Designing a nanobody against a Campylobacterales acylphosphatase

The chemical problem at this site on a Campylobacterales acylphosphatase is that greasy and polar groups sit side by side. Its loops and strands mix valine, leucine, proline and exposed glycine backbone with amides and charges of both signs. A binder has to cover the nonpolar parts without leaving the polar ones short of partners.

Target sequence: MKRYRCIVKGVVQGVWYRKHVAEAAEAAGFLGYVQNLPDGSVEAVADMEAERLEEFEKILKKGSPLSQVESIVCEEVPYDTPFHDFRIVR

Starting nanobody (VHH): EVQLVESGGGVVQPGGSLRLSCAASGSISSSNTMAWYRQAPGKQRELVALINVRYLTVSADSVKGRFTISRVNAKDTVYLQMNSLRPEDTALYYCYMLLWYGGREYTYWGQGTLVTVSS

Co-folded model of the target and the binder:
Amino acid sequence: MKRYRCIVKGVVQGVWYRKHVAEAAEAAGFLGYVQNLPDGSVEAVADMEAERLEEFEKILKKGSPLSQVESIVCEEVPYDTPFHDFRIVR
Amino acid sequence: EVQLVESGGGVVQPGGSLRLSCAASGSISSSNTMAWYRQAPGKQRELVALINVRYLTVSADSVKGRFTISRVNAKDTVYLQMNSLRPEDTALYYCYMLLWYGGREYTYWGQGTLVTVSS
Repeated sequence: MKRYRCIVKGVVQGVWYRKHVAEAAEAAGFLGYVQNLPDGSVEAVADMEAERLEEFEKILKKGSPLSQVESIVCEEVPYDTPFHDFRIVR
Repeated sequence: EVQLVESGGGVVQPGGSLRLSCAASGSISSSNTMAWYRQAPGKQRELVALINVRYLTVSADSVKGRFTISRVNAKDTVYLQMNSLRPEDTALYYCYMLLWYGGREYTYWGQGTLVTVSS
């Protein structure tokens, strides 16, 4: 079990991106959060086995019907307090 | 404290053009997403066009090639150039902005400006 922090750039704020990602991530059994950042990007943090990272990235790339994802950069970060759901952080 | 003020609505014949504008007033730290939504009678409010902080845009399929969104960051202002207007474009058009103030995000809506396209 590892924690990944992904930064998503593109048209990803104001287009229901976080809502769609959170719903898809929860349905797939991921635990973590999504959050808008002031620079217009979205931060997505989730716990998973390393082999599931590609699946998580596909959720982030699909996003919402109106979103346009330009890039996703994920990195492993230190594991911390466990997540218990997948939520939108504001 | 922040208010969005729309202008540019009116009555126009099919095939005509209008330019909507919307400016944010008040103190803001930064602007991020600006957009135009519309609501026709008996319908849900829908996105028309959106422009992000890096000038990337999204438009509804129904308006592609006809409507162009743009922004001027120095004025905290967003525009919608509407060309080749059709009766189905008749709606109340709302300005939307996602703004940051004091490290928090806030969503603001304008009061709306009416666009009527009729023969």

Every structure and binding effect described here is computed, not measured. Residues are numbered sequentially along each chain, not by an antibody scheme, and "the template" means the best design so far.

1. In terms of predicted binding, L50R is a step backward from the starting template. Leu50 in CDR2 rests against the target's Gly14 and Val15, and the arginine design cannot be placed with confidence. That patch probably offers a buried charge nothing to pair with.

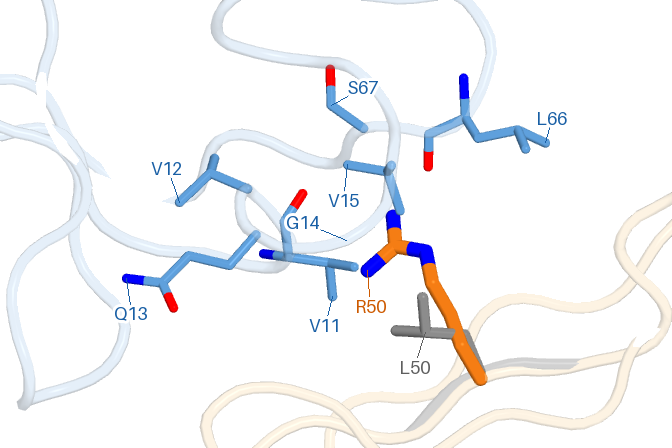
L50R laid onto the template's pose near target Gly14 and Val15, with the old side chain gray, the new one orange and target residues blue. These views use one predicted model apiece and draw its polar contacts as dashes; the text goes by what most predictions agree on, which may be fewer bonds.

2. Engineered into the template, the L56A mutation is predicted to loosen binding. Leu56 in CDR2 lies against target Gly10 and Glu70, and no reliable pose emerges with alanine. A lone methyl is presumably too short to cover that surface.

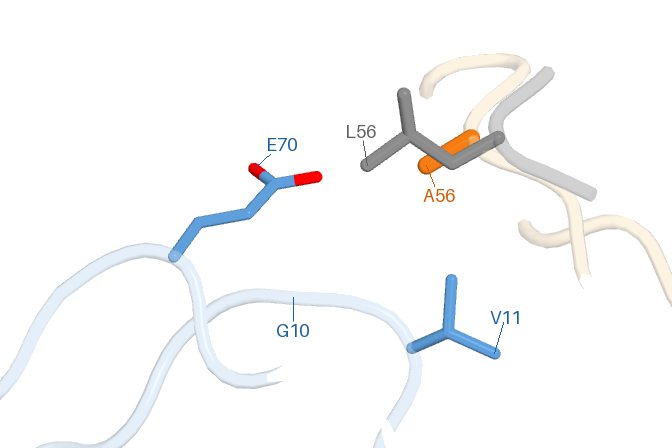
L56A beside target Gly10, Val11 and Glu70.

3. The short version for T33Q/L50W/W100K is that worse binding is expected. In the template, CDR1's Thr33 hydrogen-bonds to the target's Gln13 backbone, Leu50 covers target Gly14 and Val15, and CDR3's Trp100 lies across target Asn36, Leu37 and Pro38. The new complex is uncertain, so I can't separate possible crowding at 33 and 50 from the loss of the ring at 100.

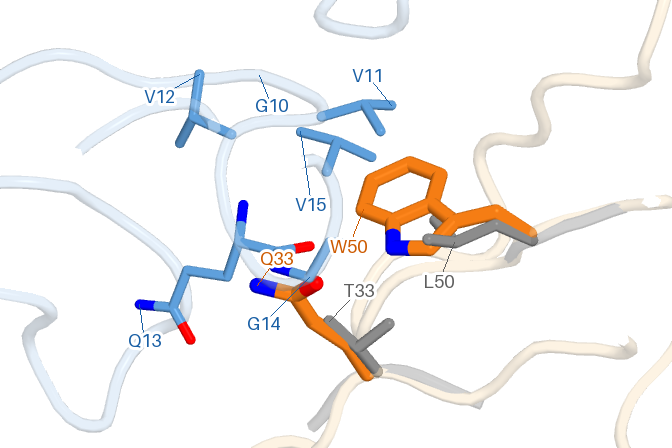
L50W and T33Q laid onto the template's pose, along target Gly10 through Val15.

4. With V53K, the binder is predicted to hold the target less firmly. Val53 in CDR2 only grazes target Asp39 and Gly40. You might expect lysine to pair with that aspartate, but there is no trustworthy pose to support this, and the slim original contact doesn't explain the loss.

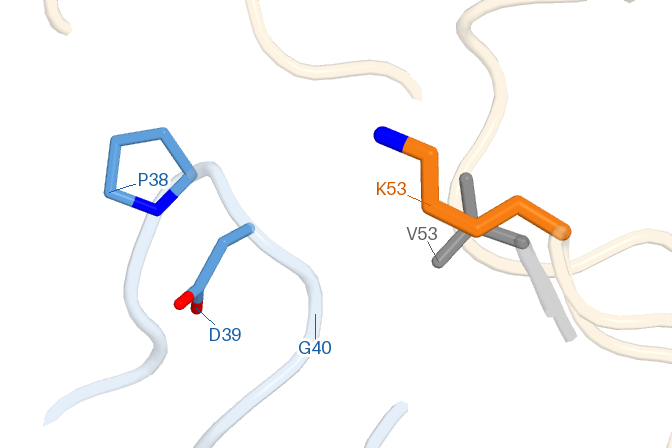
V53K near target Pro38, Asp39 and Gly40.

5. Given N52R/V58L/L98N, binding is expected to diminish. In CDR2, Asn52 hydrogen-bonds to the target's Gly10 backbone and Val58 meets target Val11 and Gln68, while CDR3's Leu98 leans on target Gln13. The mutant has no dependable pose, and any of these changes in size or polarity could be responsible. The starting sequence remains the template.

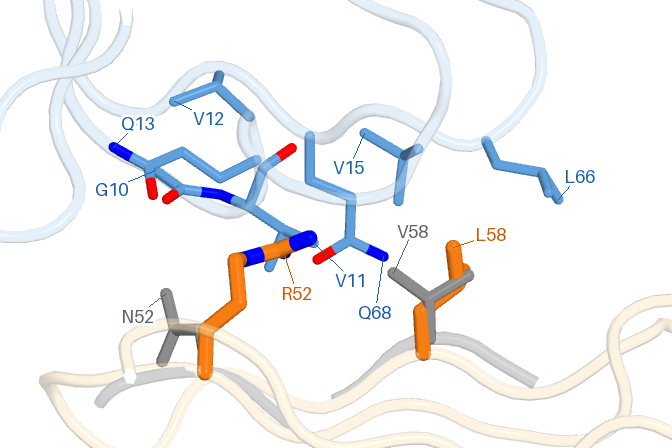
N52R and V58L overlaid on the template's pose near target Gly10, Val11 and Gln68.

6. Predicted affinity for W100F is improved. Phe100 in CDR3 covers the same target residues as the tryptophan: Asn36, Leu37 and Pro38. The smaller ring may fit this stretch more comfortably, though the contacts alone don't show why. W100F is carried forward.

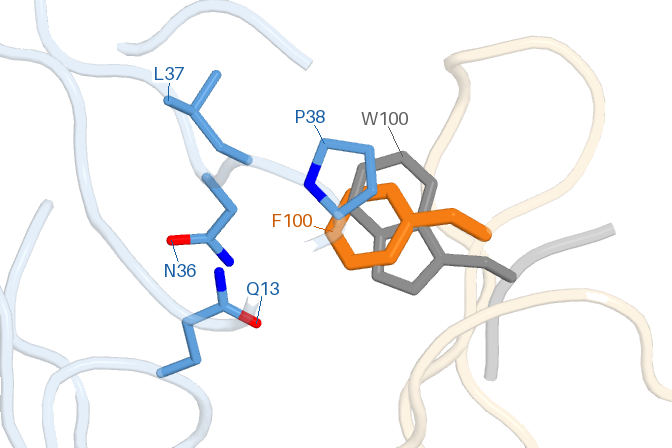
W100F among target Gln13, Asn36, Leu37 and Pro38.

7. In terms of modelled binding, G103W is an improvement over the template. Gly103 in CDR3 has no lasting contact with the target, whereas Trp103 reaches target Pro38. Aromatic faces sit well against proline rings, so the added packing plausibly explains the gain. Trp103 joins the template.

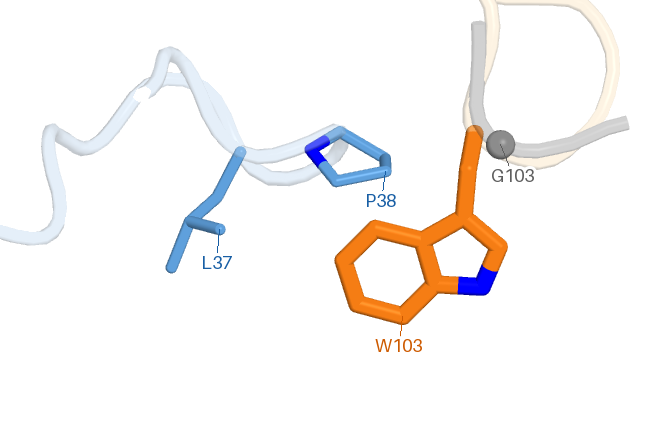
G103W next to target Leu37 and Pro38.

8. Built into the template, S31Y/T33V/Y106R tightens predicted binding. In CDR1, Ser31 gives up a hydrogen bond to the target's Pro38 backbone, and Tyr31 instead lies over target Asp39 and Gly40, where glycine leaves room for a flat ring. Binder position 33 only brushes target Gln13 before and after, and CDR3 position 106 makes no steady contact either way. The binder's Tyr37 also picks up target Trp16. Tyr31 is a tempting explanation, but it isn't tested alone, and all three mutations go forward.

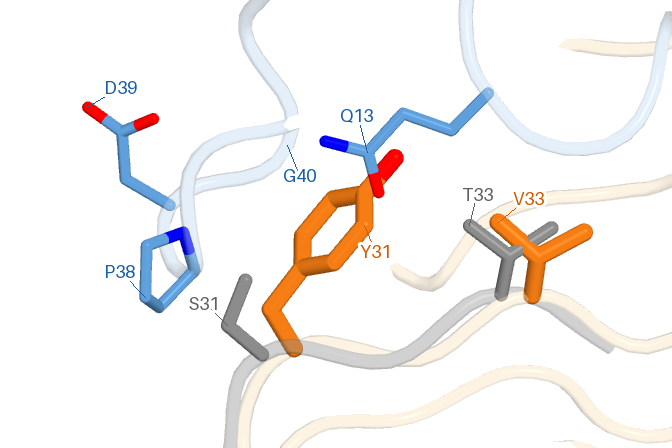
S31Y and T33V with target Gln13, Pro38, Asp39 and Gly40.

9. For R54Y/Y96A/F100T, the short answer is a prediction of worse binding. CDR2's Arg54 trades its salt bridge with target Glu70 for a tyrosine hydrogen bond to the target's Asp39 backbone. In CDR3, Ala96 loses a faint touch on target Gly14, and Thr100 hydrogen-bonds to target Gln13 and Asn36 but no longer covers Leu37 and Pro38. The binder shifts: its Tyr101 meets target Asn36 and Pro38 and its Leu56 meets target Gly10, while its Tyr31 and Tyr37 lose their packing. The new contacts apparently don't repay the lost ones.

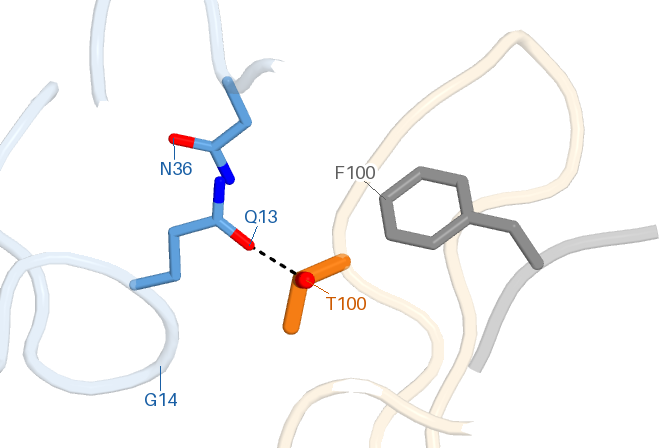
F100T near target Gln13, Gly14 and Asn36, with the old binder laid onto the new pose.

10. With R54K/L56T/F100Y, the modelled binder holds the target far less firmly. Lys54 keeps the charge but not the salt bridge to target Glu70, while Thr56 touches target Val11 as the leucine does. Tyr100 stays on target Leu37 and Pro38 and hydrogen-bonds to the Asn36 backbone, but leaves Gln13. Elsewhere, binder Tyr31 comes off target Asp39 and Gly40, and framework Leu47 comes off target Trp16. In exchange, binder Asn32 hydrogen-bonds to target Gln13 and the Pro38 backbone, and binder Val33 settles against that glutamine. The lost bridge and packing may both matter, but no single mutation can be blamed.

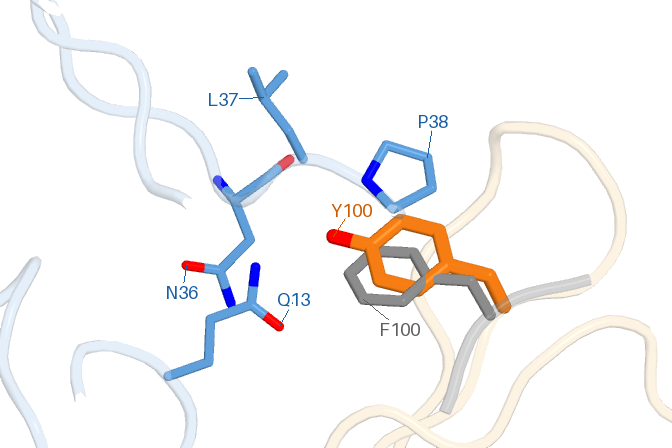
F100Y beside target Gln13, Asn36, Leu37 and Pro38.

11. Computed affinity for E105D is severely compromised. Like Glu105, the CDR3 aspartate forms a salt bridge with target Arg18 and a hydrogen bond to target Asn36. However, binder Tyr31 and Leu47 lose their packing while Asn32 and Val33 gain contacts, just as in design 10. My inference is that holding the same partners with a side chain one methylene shorter strains the fit elsewhere.

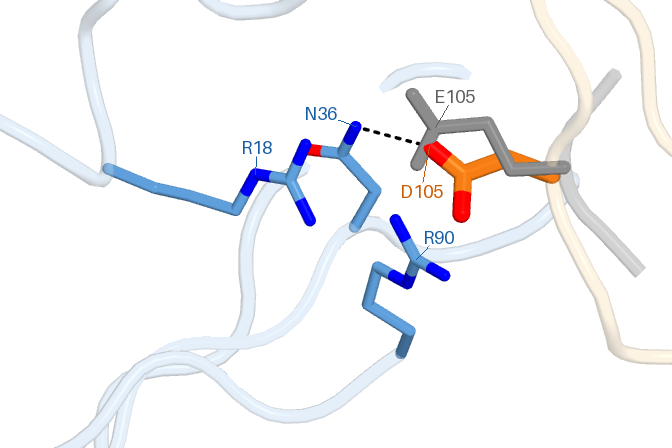
E105D with target Arg18, Asn36 and Arg90.

12. Given V53S/T57N/F100Y, binding is expected to improve. In CDR2, position 53 has no steady contact as either residue, and Asn57 skims target Val11 and Gln68 where threonine skims only Val11. Tyr100 gives up packing against target Asn36, keeps Gln13, Leu37 and Pro38, and adds a hydrogen bond to Gln13. Binder Leu56 also gains target Gly10. A ring with a polar tip may suit this mixed patch, although design 10 carries the same tyrosine, so context evidently matters. All three mutations enter the template.

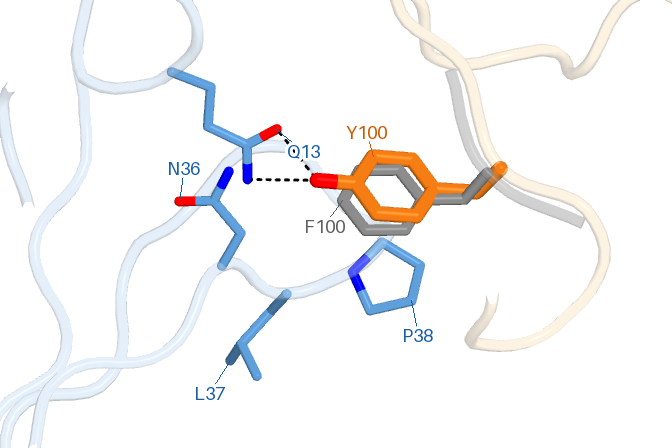
F100Y surrounded by target Gln13, Asn36, Leu37 and Pro38.

13. In terms of predicted binding, L56I/V58I/Y100D is a long step backward. The template's Leu56 covers target Gly10, Val11 and Glu70, its Val58 covers target Val11, Leu66 and Gln68, and its Tyr100 spans target Gln13, Leu37 and Pro38. No convincing pose is found for the mutant. Putting a small charged group against leucine and proline looks costly, but the isoleucines could also fit poorly.

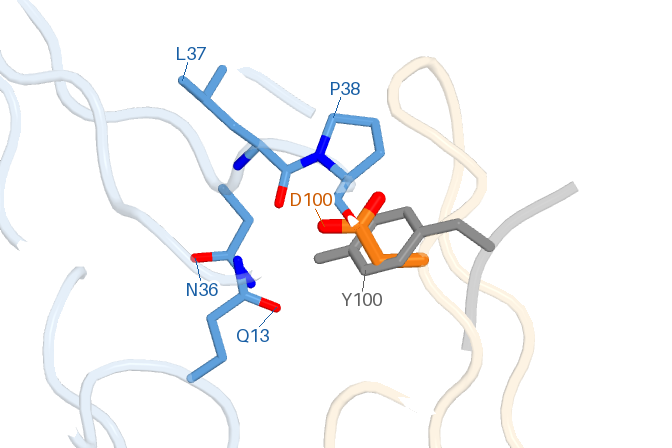
Y100D laid onto the template's pose near target Gln13, Asn36, Leu37 and Pro38.

14. Introduced into the template, S29P is predicted to loosen binding sharply. Neither residue at this CDR1 position has a steady target contact, yet binder Leu47, Leu50 and Leu56 lose target Trp16, Val15 and Val11, respectively. Proline restricts the backbone and removes an amide hydrogen, so it may reshape the loop and alter how the whole binder sits.

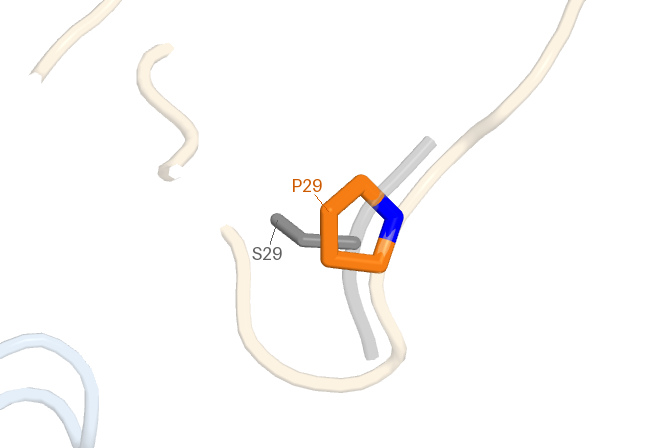
S29P, with no target residue close enough to draw.

15. The short version for Y31L/S59Y/G102P is much worse predicted binding. Binder Tyr31 covers target Asp39 and Gly40, whereas CDR2's Ser59 and CDR3's Gly102 merely brush target Leu66 and Pro38, respectively. The mutant's placement is unresolved, leaving the lost ring, the added bulk and a stiffer CDR3 all as candidates.

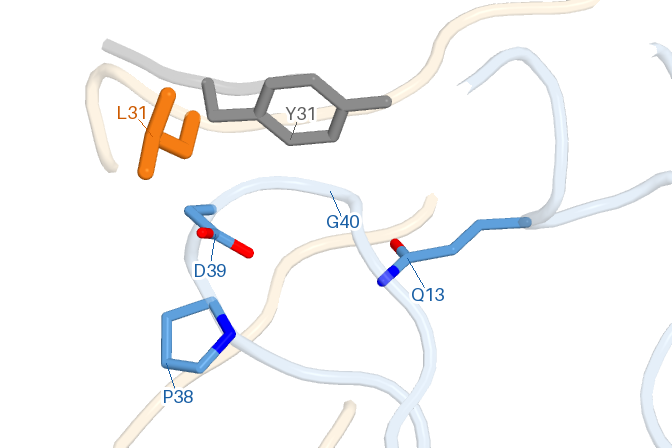
Y31L near target Gln13, Pro38, Asp39 and Gly40.

16. With V33I/S59T/Y100F, the binder is expected to grip the target much less firmly. Ile33 packs against target Gln13, which valine only grazes, and Thr59 remains marginal at target Leu66. Phe100 regains target Asn36 but cannot hydrogen-bond to Gln13 as tyrosine does. Binder Leu50 also loses target Val15, and Leu56 loses target Gly10 and Val11. The missing hydroxyl may contribute, or the larger residue at 33 may nudge CDR2 away.

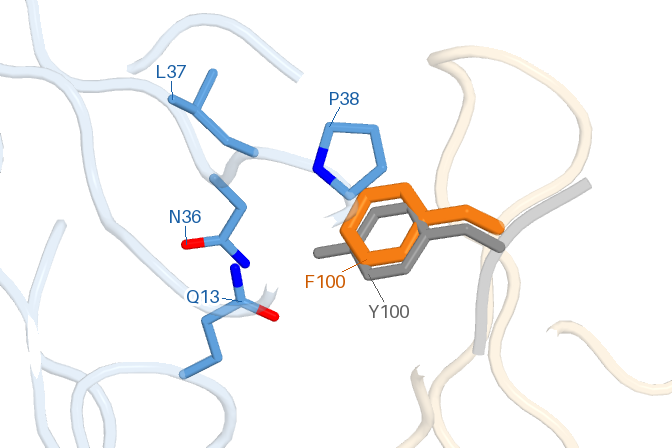
Y100F beside target Gln13, Asn36, Leu37 and Pro38.

17. Given Y31M/S59T/E105D, predicted binding is greatly diminished. These mutations remove the ring over target Asp39 and Gly40, alter a light contact with target Leu66, and shorten the acid that reaches target Arg18 and Asn36. There is no reliable pose to inspect. E105D is very damaging alone and could be enough, though that doesn't clear the other two.

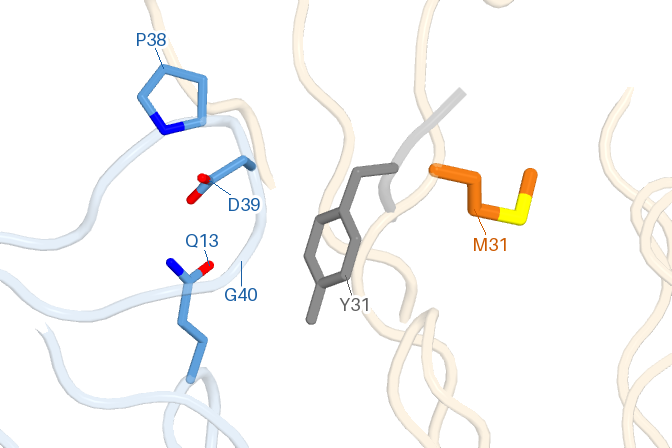
Y31M overlaid on the template's pose near target Gln13, Pro38, Asp39 and Gly40.

The best overall is design 12, which differs from the start by S31Y/T33V/V53S/T57N/W100Y/G103W/Y106R. It is predicted to bind far better than the starting nanobody, and its interface is modelled with confidence.

Final sequence: EVQLVESGGGVVQPGGSLRLSCAASGSISSYNVMAWYRQAPGKQRELVALINSRYLNVSADSVKGRFTISRVNAKDTVYLQMNSLRPEDTALYYCYMLLYYGWRERTYWGQGTLVTVSS

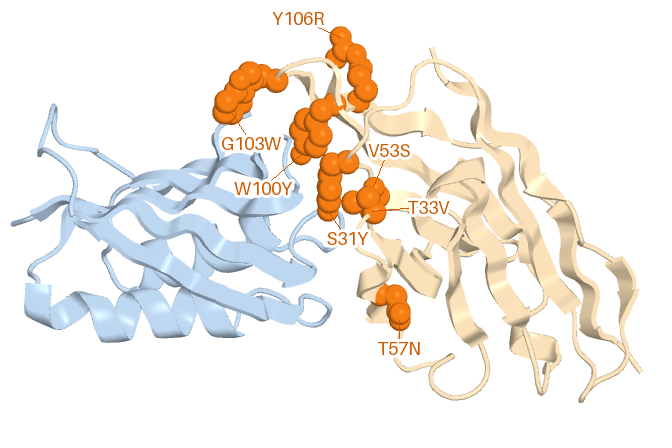
The whole final complex, with the target pale blue, the binder pale orange and side chains that differ from the start shown as orange spheres.

So what does this target want? The predictions favor aromatic rings around its Leu37 to Gly40 stretch. The binder's Tyr31 covers target Asp39 and Gly40, its Trp103 covers target Leu37 and Pro38, and its Tyr100 shares that pair while hydrogen-bonding to target Gln13. The cleanest evidence is for tryptophan at 103 and a single ring in place of tryptophan at 100, since both tyrosines arrive with other mutations.

Across the rest of the site, the predictions favor keeping the binder's aliphatic residues: Leu47 on target Trp16, Leu50 on target Gly14 and Val15, and Leu56 and Val58 around target Val11. They also favor the full reach of glutamate at binder position 105 for target Arg18 and Asn36.

The single mutations to avoid are arginine at 50, lysine at 53, alanine at 56 and especially aspartate at 105 and proline at 29. Designs that replace Arg54 or remove the ring at 100 also have weaker predicted binding, though those changes are only tried in combination. Check the whole interface after each mutation, because a residue can keep its own partners, or have none, and still disturb the modelled packing elsewhere.